# Substitutions in a minibinder against a DUF3846 protein

The target is a DUF3846 domain-containing protein from Subtercola.

Target sequence: MTRITGILIDAYGVLSTVSIDGTTSNTRLSGMYEHIECSTVDVIGLEDGIDVWVDDEGLYMQEPNPTLTGMLRLTRPFQTHLSGAGLFLTTDDEGETLPLTPEQIATVIGWWQVASGVPAPTAA

Starting binder: MMSEEQRRALDDRREIVAGLDPEDIIEALVSKATHYNRKVKSGEYSPLEAFRKLREALLEYAEENA

Folding the sequences together gives this model.
Amino acid sequence: MTRITGILIDAYGVLSTVSIDGTTSNTRLSGMYEHIECSTVDVIGLEDGIDVWVDDEGLYMQEPNPTLTGMLRLTRPFQTHLSGAGLFLTTDDEGETLPLTPEQIATVIGWWQVASGVPAPTAA
Amino acid sequence: MMSEEQRRALDDRREIVAGLDPEDIIEALVSKATHYNRKVKSGEYSPLEAFRKLREALLEYAEENA
Repeated sequence: MTRITGILIDAYGVLSTVSIDGTTSNTRLSGMYEHIECSTVDVIGLEDGIDVWVDDEGLYMQEPNPTLTGMLRLTRPFQTHLSGAGLFLTTDDEGETLPLTPEQIATVIGWWQVASGVPAPTAA
Repeated sequence: MMSEEQRRALDDRREIVAGLDPEDIIEALVSKATHYNRKVKSGEYSPLEAFRKLREALLEYAEENA
């Protein structure tokens, strides 16, 4: 069993640890669906090799997530907003999903600590 | 150029950190981040300073668990 540890920011901006079974693509996707609470995922690349996975249908199925949106906007220009939960993971050079490194963990928590309680960023 | 001693010290810290359980690191750092976030909200810390504090907390955690 290959465990992939990541950070989840739920729809209310609460940070938690998640561990998903990365043994196969099917177990990995099932774990993502379970934690994000969706049936289709999309991925957004951020800084330092960190990716955030979100509900691909979030704009019509989920409420805006101001904490998650603020976290992304700390790292890059982002004209729209994010909705629903976000699962932070990384990938290797071949595109395989990997657990966050310790440095990446500190980076994601750093984004979260700054974005939490900051007024919601303006959506496009 | 980085000296050989500086390079070795950096490598040693990376090795300690890489050997730690990610779930334990997350739990430790979230506790610290709650305190730093309050200081960012109050204006006592800039966002950059809060990031620096978290990186320091990671190294302190690694040294405590080495």

All structures here, and all verdicts on whether binding rises, falls or holds, are computed rather than measured.

## Mutant 1

Q: Binder Leu58, in helix 3, rests against Pro102 and Ala106 on a target helix. What does Leu58→Val do?

A: The modelled interface deteriorates, and the starting design remains the current lead. The mutant has no reliable placement on the target. Valine is shorter and less suited to helices, so it may lose reach or unsettle the binder's fold.

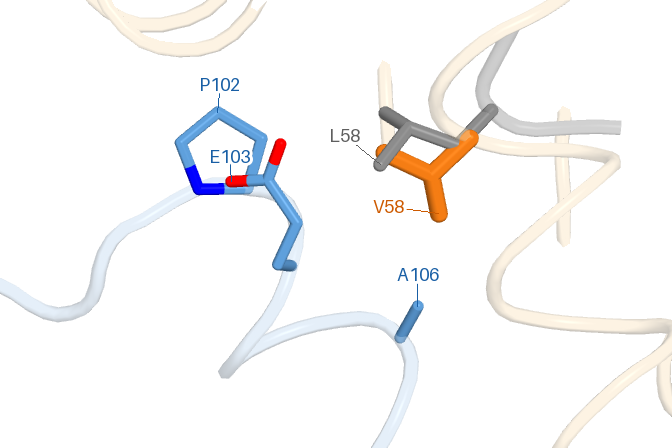
Leu58→Val near target Pro102, Glu103 and Ala106, with the old side chain gray, the new one orange and target residues blue. The close-ups each come from a single predicted structure, whose polar contacts are dashed; the text follows the consensus of the predictions, so the two can differ.

## Mutant 2

Q: Binder Arg13, in helix 1, has no consistent partner on the target. How does Arg13→Met fare?

A: It is predicted to bind far more tightly and becomes the current lead. Met13 only grazes target Ala106, but the whole binder shifts. Its Leu10 meets target Thr107, while its Arg14 forms a salt bridge with target Asp48 and a hydrogen bond to the Glu103 backbone. Helix 2 gives up some contacts with target Thr5, Thr17 and Ala106. Removing a charge beside a nonpolar patch probably lets helix 1 settle against the target.

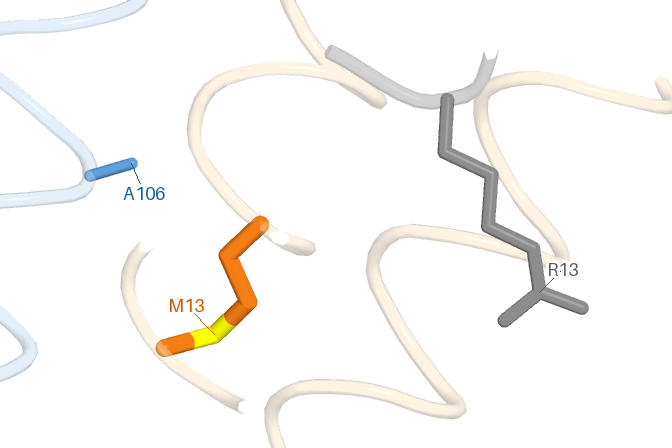
Arg13→Met near target Ala106, with the old binder laid onto the new pose.

## Mutant 3

Q: Binder Gln6, in helix 1, brushes target Val114, and Ala33, in helix 2, lies against target Trp112. What follows from combining Gln6→Ile and Ala33→Phe?

A: The pair is predicted to be strongly deleterious, and neither is kept. No dependable bound arrangement emerges. A phenyl ring may not fit where a methyl group sat, although this mutant cannot separate the two effects.

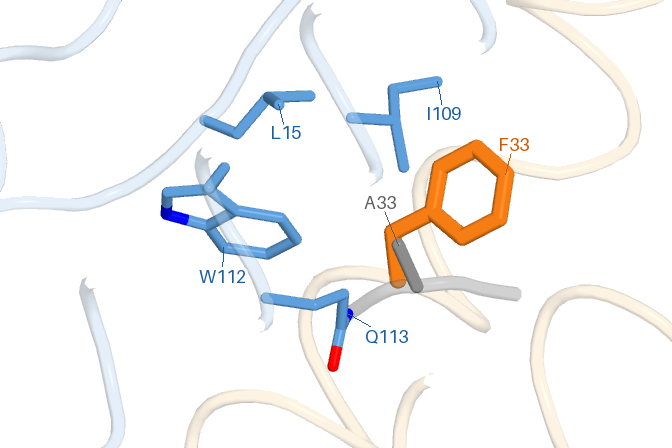
Ala33→Phe among target Leu15, Ile109, Trp112 and Gln113.

## Mutant 4

Q: Binder Met2, in the N-terminal loop, lightly touches target Leu74, Trp111 and Val114. What comes of Met2→Leu?

A: The mutant is predicted to bind more weakly, so methionine stays. Leu2 sits more firmly against Leu74 and Val114 but no longer touches Trp111, and binder Arg7 gains a salt bridge with target Glu47. These mostly favorable-looking contacts do not explain the decline.

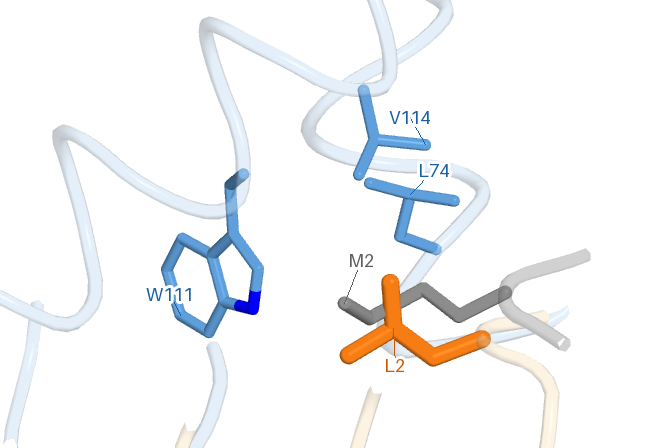
Met2→Leu beside target Leu74, Trp111 and Val114.

## Mutant 5

Q: In the current lead, Arg7 of helix 1 makes no lasting contact with the target. Does Arg7→Leu matter?

A: It is predicted to be neutral and is not adopted. Leu7 finds no partner either, and binder Arg14 loses its hydrogen bond to the target Glu103 backbone at no evident cost. Both arginine and leucine suit a helix, which may be all this position asks.

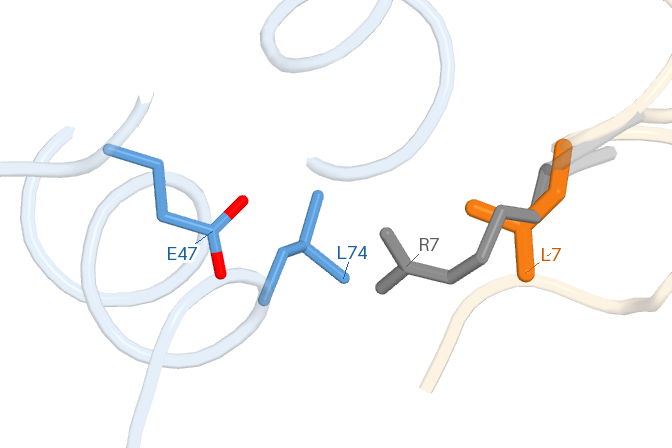
Arg7→Leu, with target Glu47 and Leu74.

## Mutant 6

Q: Binder Glu23, early in helix 2, hydrogen-bonds to Thr5 on a target strand. What is the effect of Glu23→Ser?

A: The modelled interface holds about level, and the current lead stands. The shorter serine makes no regular target contact. The lost bond probably contributes little, as is common where water can satisfy the same polar groups.

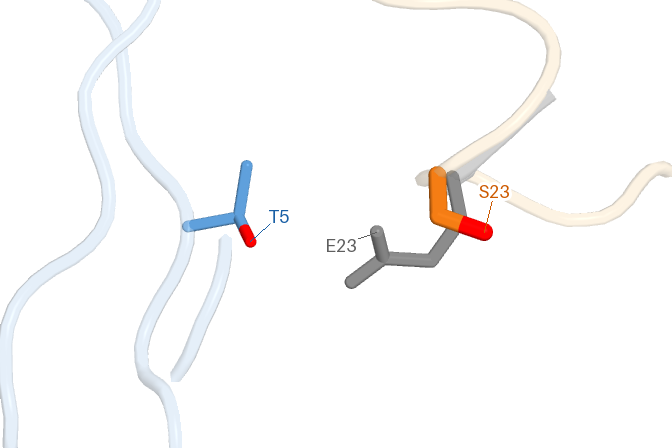
Glu23→Ser near target Thr5.

## Mutant 7

Q: Binder Glu27, a turn further along helix 2, leans on the target's strand residue Thr17 and hydrogen-bonds to it. What happens with Glu27→Leu?

A: This substitution is predicted to be harmful and is dropped. Leucine cannot make the bond and does not stay in contact. Binder Ile26 also leaves target Thr5 and Ile7, while binder Val17 and Leu54 gain contacts with target Ala106 and Gln113, respectively. Glu27 may help hold helix 2 against the strands.

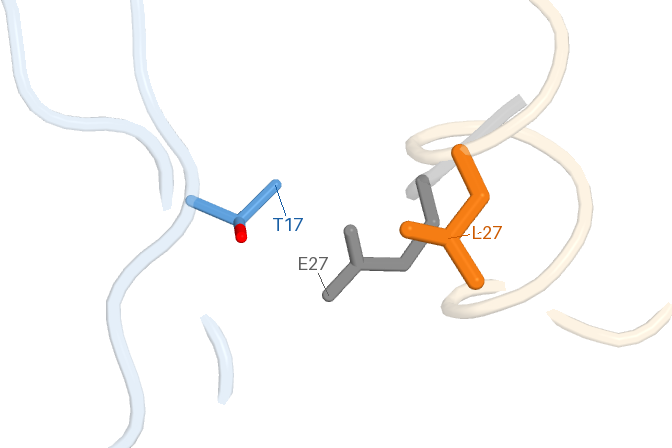
Glu27→Leu beside target Thr17.

## Mutant 8

Q: Binder Ala33 and Asn37, in helix 2, both contact target Trp112, and Asn37 hydrogen-bonds to target Ser116. How do Ala33→Thr and Asn37→Val fare together?

A: Weaker binding is predicted, and both are discarded. Thr33 adds contact with target Ile109 and a hydrogen bond to Gln113. Val37 touches Trp112, Gln113 and Ser116 but lacks the bond to Ser116. Elsewhere, binder Ile26 slips off target Thr5 and Ile7. Two β-branched residues may strain or displace the helix, though neither can be blamed individually.

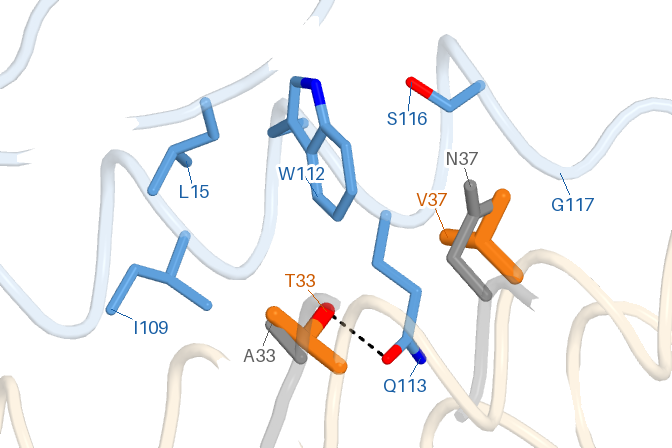
Asn37→Val and Ala33→Thr near target Ile109, Trp112, Gln113 and Ser116.

## Mutant 9

Q: Binder Arg7 still has no regular target partner. What does Arg7→Pro do?

A: The modelled interface deteriorates sharply, so arginine remains. The binder no longer docks in any convincing way. Since leucine is tolerated here, the likely cause is the backbone: proline lacks the amide hydrogen used in helical bonding and may distort helix 1.

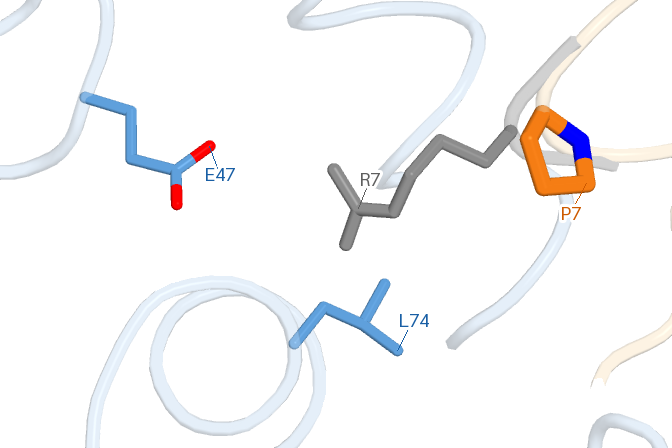
Arg7→Pro, with target Glu47 and Leu74.

## Mutant 10

Q: Binder Glu23 retains its hydrogen bond to target Thr5. What about Glu23→Thr?

A: The change is predicted to be harmless but brings no gain, and it is not kept. Thr23 just skims Thr5, and binder Asn37 loses its bond to target Ser116. Together with the serine result, this suggests that position 23 needs neither its charge nor its hydrogen bond.

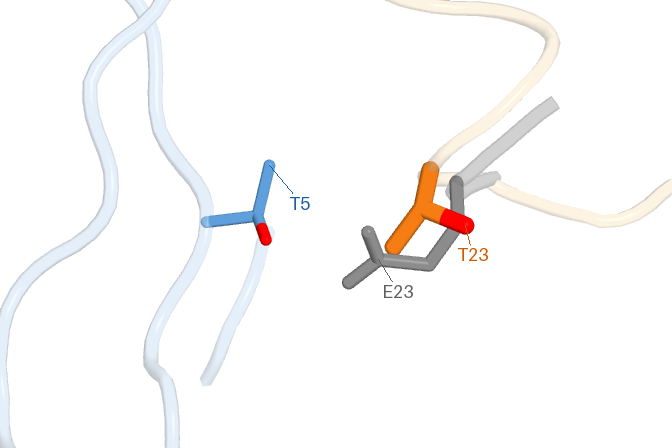
Glu23→Thr near target Thr5.

## Mutant 11

Q: Binder Val30, midway along helix 2, nestles against the target's strand residues Leu15 and Ser16. How does Val30→His turn out?

A: Much weaker binding is predicted, and valine stays. His30 touches Leu15 and hydrogen-bonds to its backbone, but loses Ser16. Binder Ile26 leaves target Thr5 and Ile7, and binder Leu29 leaves target Ile109, despite new contacts at target Val114 and Ser116. The larger, polar ring probably pries helix 2 from a nonpolar surface, which a hydrogen bond cannot offset.

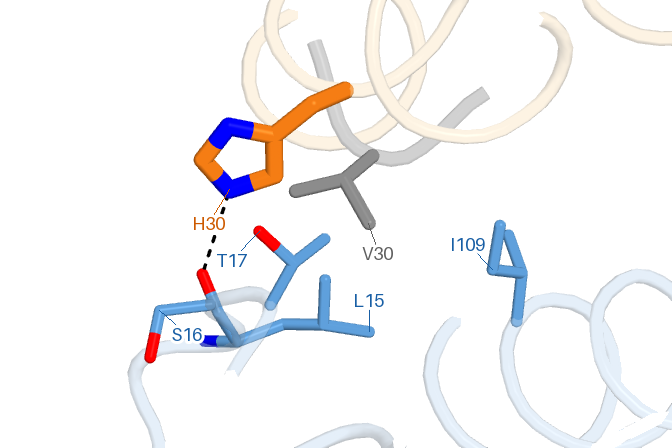
Val30→His among target Leu15, Ser16, Thr17 and Ile109.

## Mutant 12

Q: Binder Val17, in helix 1, contacts target Pro102, while Ile26, in helix 2, touches target Thr5, Ile7, Thr17 and Ile105. What results from Val17→Ala with Ile26→Ala?

A: The modelled interface improves, and this mutant becomes the current lead. Ala17 keeps Pro102, and Ala26 keeps Thr17 and Ile105. Binder Leu29 regains target Ala106, while binder Arg14 loses its bond to the target Glu103 backbone. Small, helix-favoring alanines may allow a closer fit, but the credit cannot be divided between them.

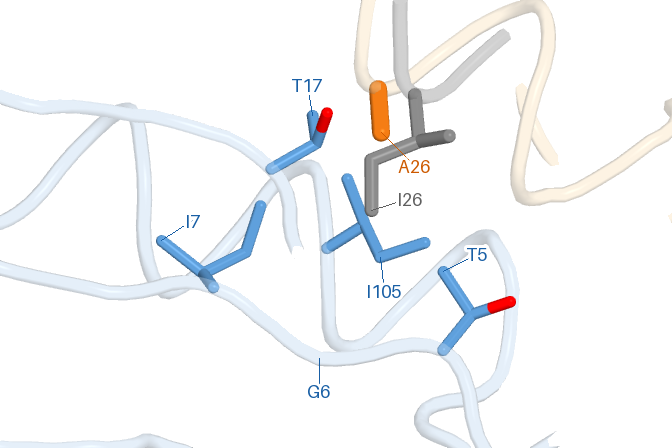
Ile26→Ala near target Thr5, Ile7, Thr17 and Ile105.

## Mutant 13

Q: Binder Pro22, at the start of helix 2, sits against target Pro102. What does Pro22→Ile bring?

A: It is predicted to be deleterious, so proline is retained. Ile22 spreads across target Leu100, Thr101, Pro102 and Ile105, while binder Glu23 loses target Thr5. That loss is an unlikely cause, given the tolerance at position 23. More plausibly, proline helps set the start of the helix, where its rigid ring fits well.

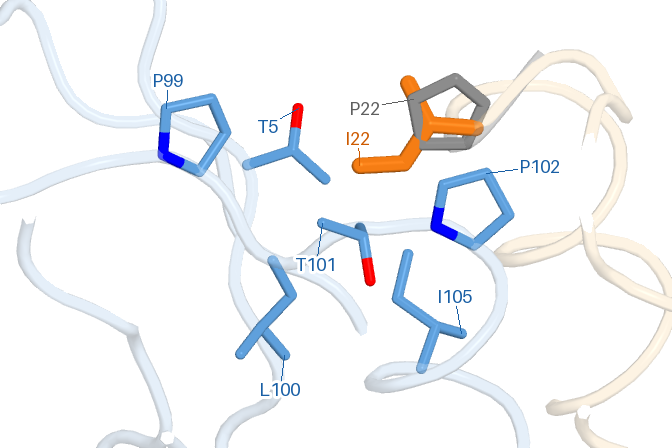
Pro22→Ile near target Thr5, Leu100, Thr101, Pro102 and Ile105.

## Mutant 14

Q: Binder Phe51, in helix 3, lies over target Gly110 and Val114. What is the effect of Phe51→Val?

A: The substitution is predicted to be beneficial and joins the current lead. Val51 contacts target Gln113 and Val114. Binder Leu10 moves from target Thr107 to Gly110, and binder Gln6 and Ala50 settle against target Val114 and Gln113, respectively. Removing the ring seems to free space over the glycine for helix 1.

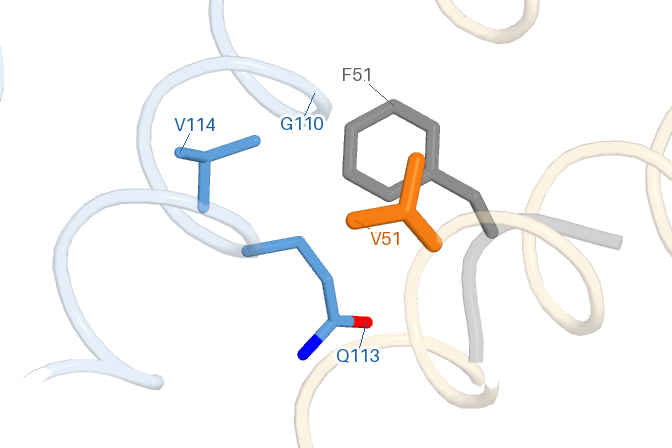
Phe51→Val beside target Gly110, Gln113 and Val114.

## Mutant 15

Q: Binder Val51 now touches target Gln113 and Val114. How does Val51→Tyr compare?

A: The mutant is predicted to bind more weakly, and valine stays. Tyr51 keeps both partners, covers target Gly110 and hydrogen-bonds to its backbone, while binder Asn37 bonds to target Ser116. However, binder Leu10 loses Gly110. As with phenylalanine, an aromatic ring apparently takes space that Leu10 uses better.

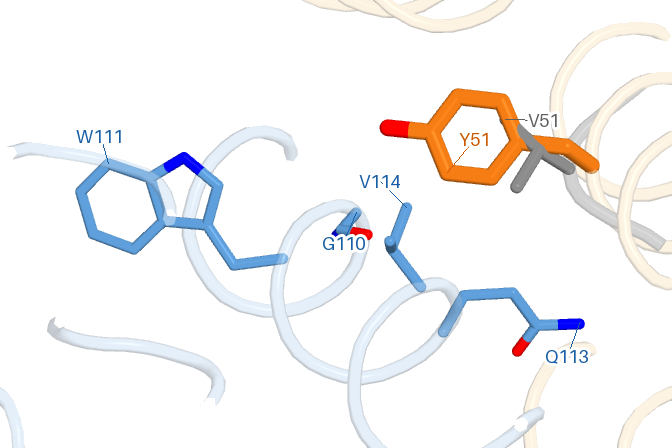
Val51→Tyr among target Gly110, Trp111, Gln113 and Val114.

## Mutant 16

Q: Binder Ala33 lies against target Trp112, and its backbone hydrogen-bonds to target Gln113. What does Ala33→Ile do?

A: It is predicted to be very harmful and is rejected. Ile33 touches target Leu15 and Trp112, but the backbone bond disappears. Binder Ile25 and Ala26 lose target Ile105, and binder Glu23 no longer rests against target Thr5, though binder Arg14 gains a bond to target Thr107. Extra bulk probably levers helix 2 away, consistent with the paired mutants carrying phenylalanine or threonine here.

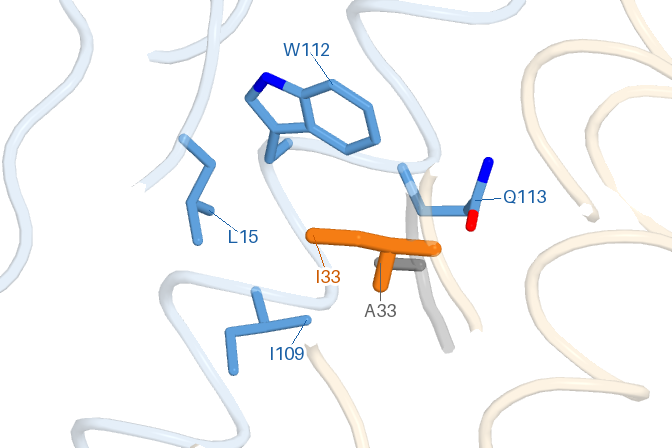
Ala33→Ile among target Leu15, Ile109, Trp112 and Gln113.

## The resulting design

Mutant 14 is the best overall. It carries Arg13→Met, Val17→Ala, Ile26→Ala and Phe51→Val, and is predicted to bind far more tightly than the start, with a confidently modelled interface.

Final binder: MMSEEQRRALDDMREIAAGLDPEDIAEALVSKATHYNRKVKSGEYSPLEAVRKLREALLEYAEENA

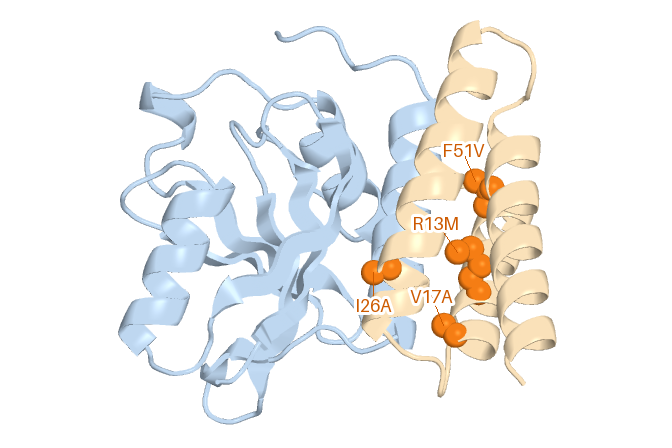
The final complex, with the target pale blue, the binder pale orange and side chains that differ from the start as orange spheres.

## What the target wants

The predictions favor a close, largely nonpolar fit along the target helix from Pro102 to Gly117 and the neighboring strand at Leu15 to Thr17. Binder helix 1 contributes Leu10 over target Gly110 and Trp111, and an uncharged Met13 at target Ala106. Binder Ile25, Leu29 and Leu54 cover target Ile105 and Ile109, although none of the three is varied here.

Compact side chains are favored at other close approaches: alanine at binder positions 17 and 26, tested only together, alanine at 33, and valine at 30 and 51. The predictions also support keeping binder Met2, Pro22, the hydrogen-bonding Glu27 and, on evidence from the starting design, Leu58. Position 23 accepts serine or threonine, and position 7 accepts leucine.

The models disfavor added bulk at binder position 33, histidine at 30, aromatic rings at 51 and proline at 7. Extra contacts or hydrogen bonds at one residue tend not to help when its neighbors lose their hold on the target.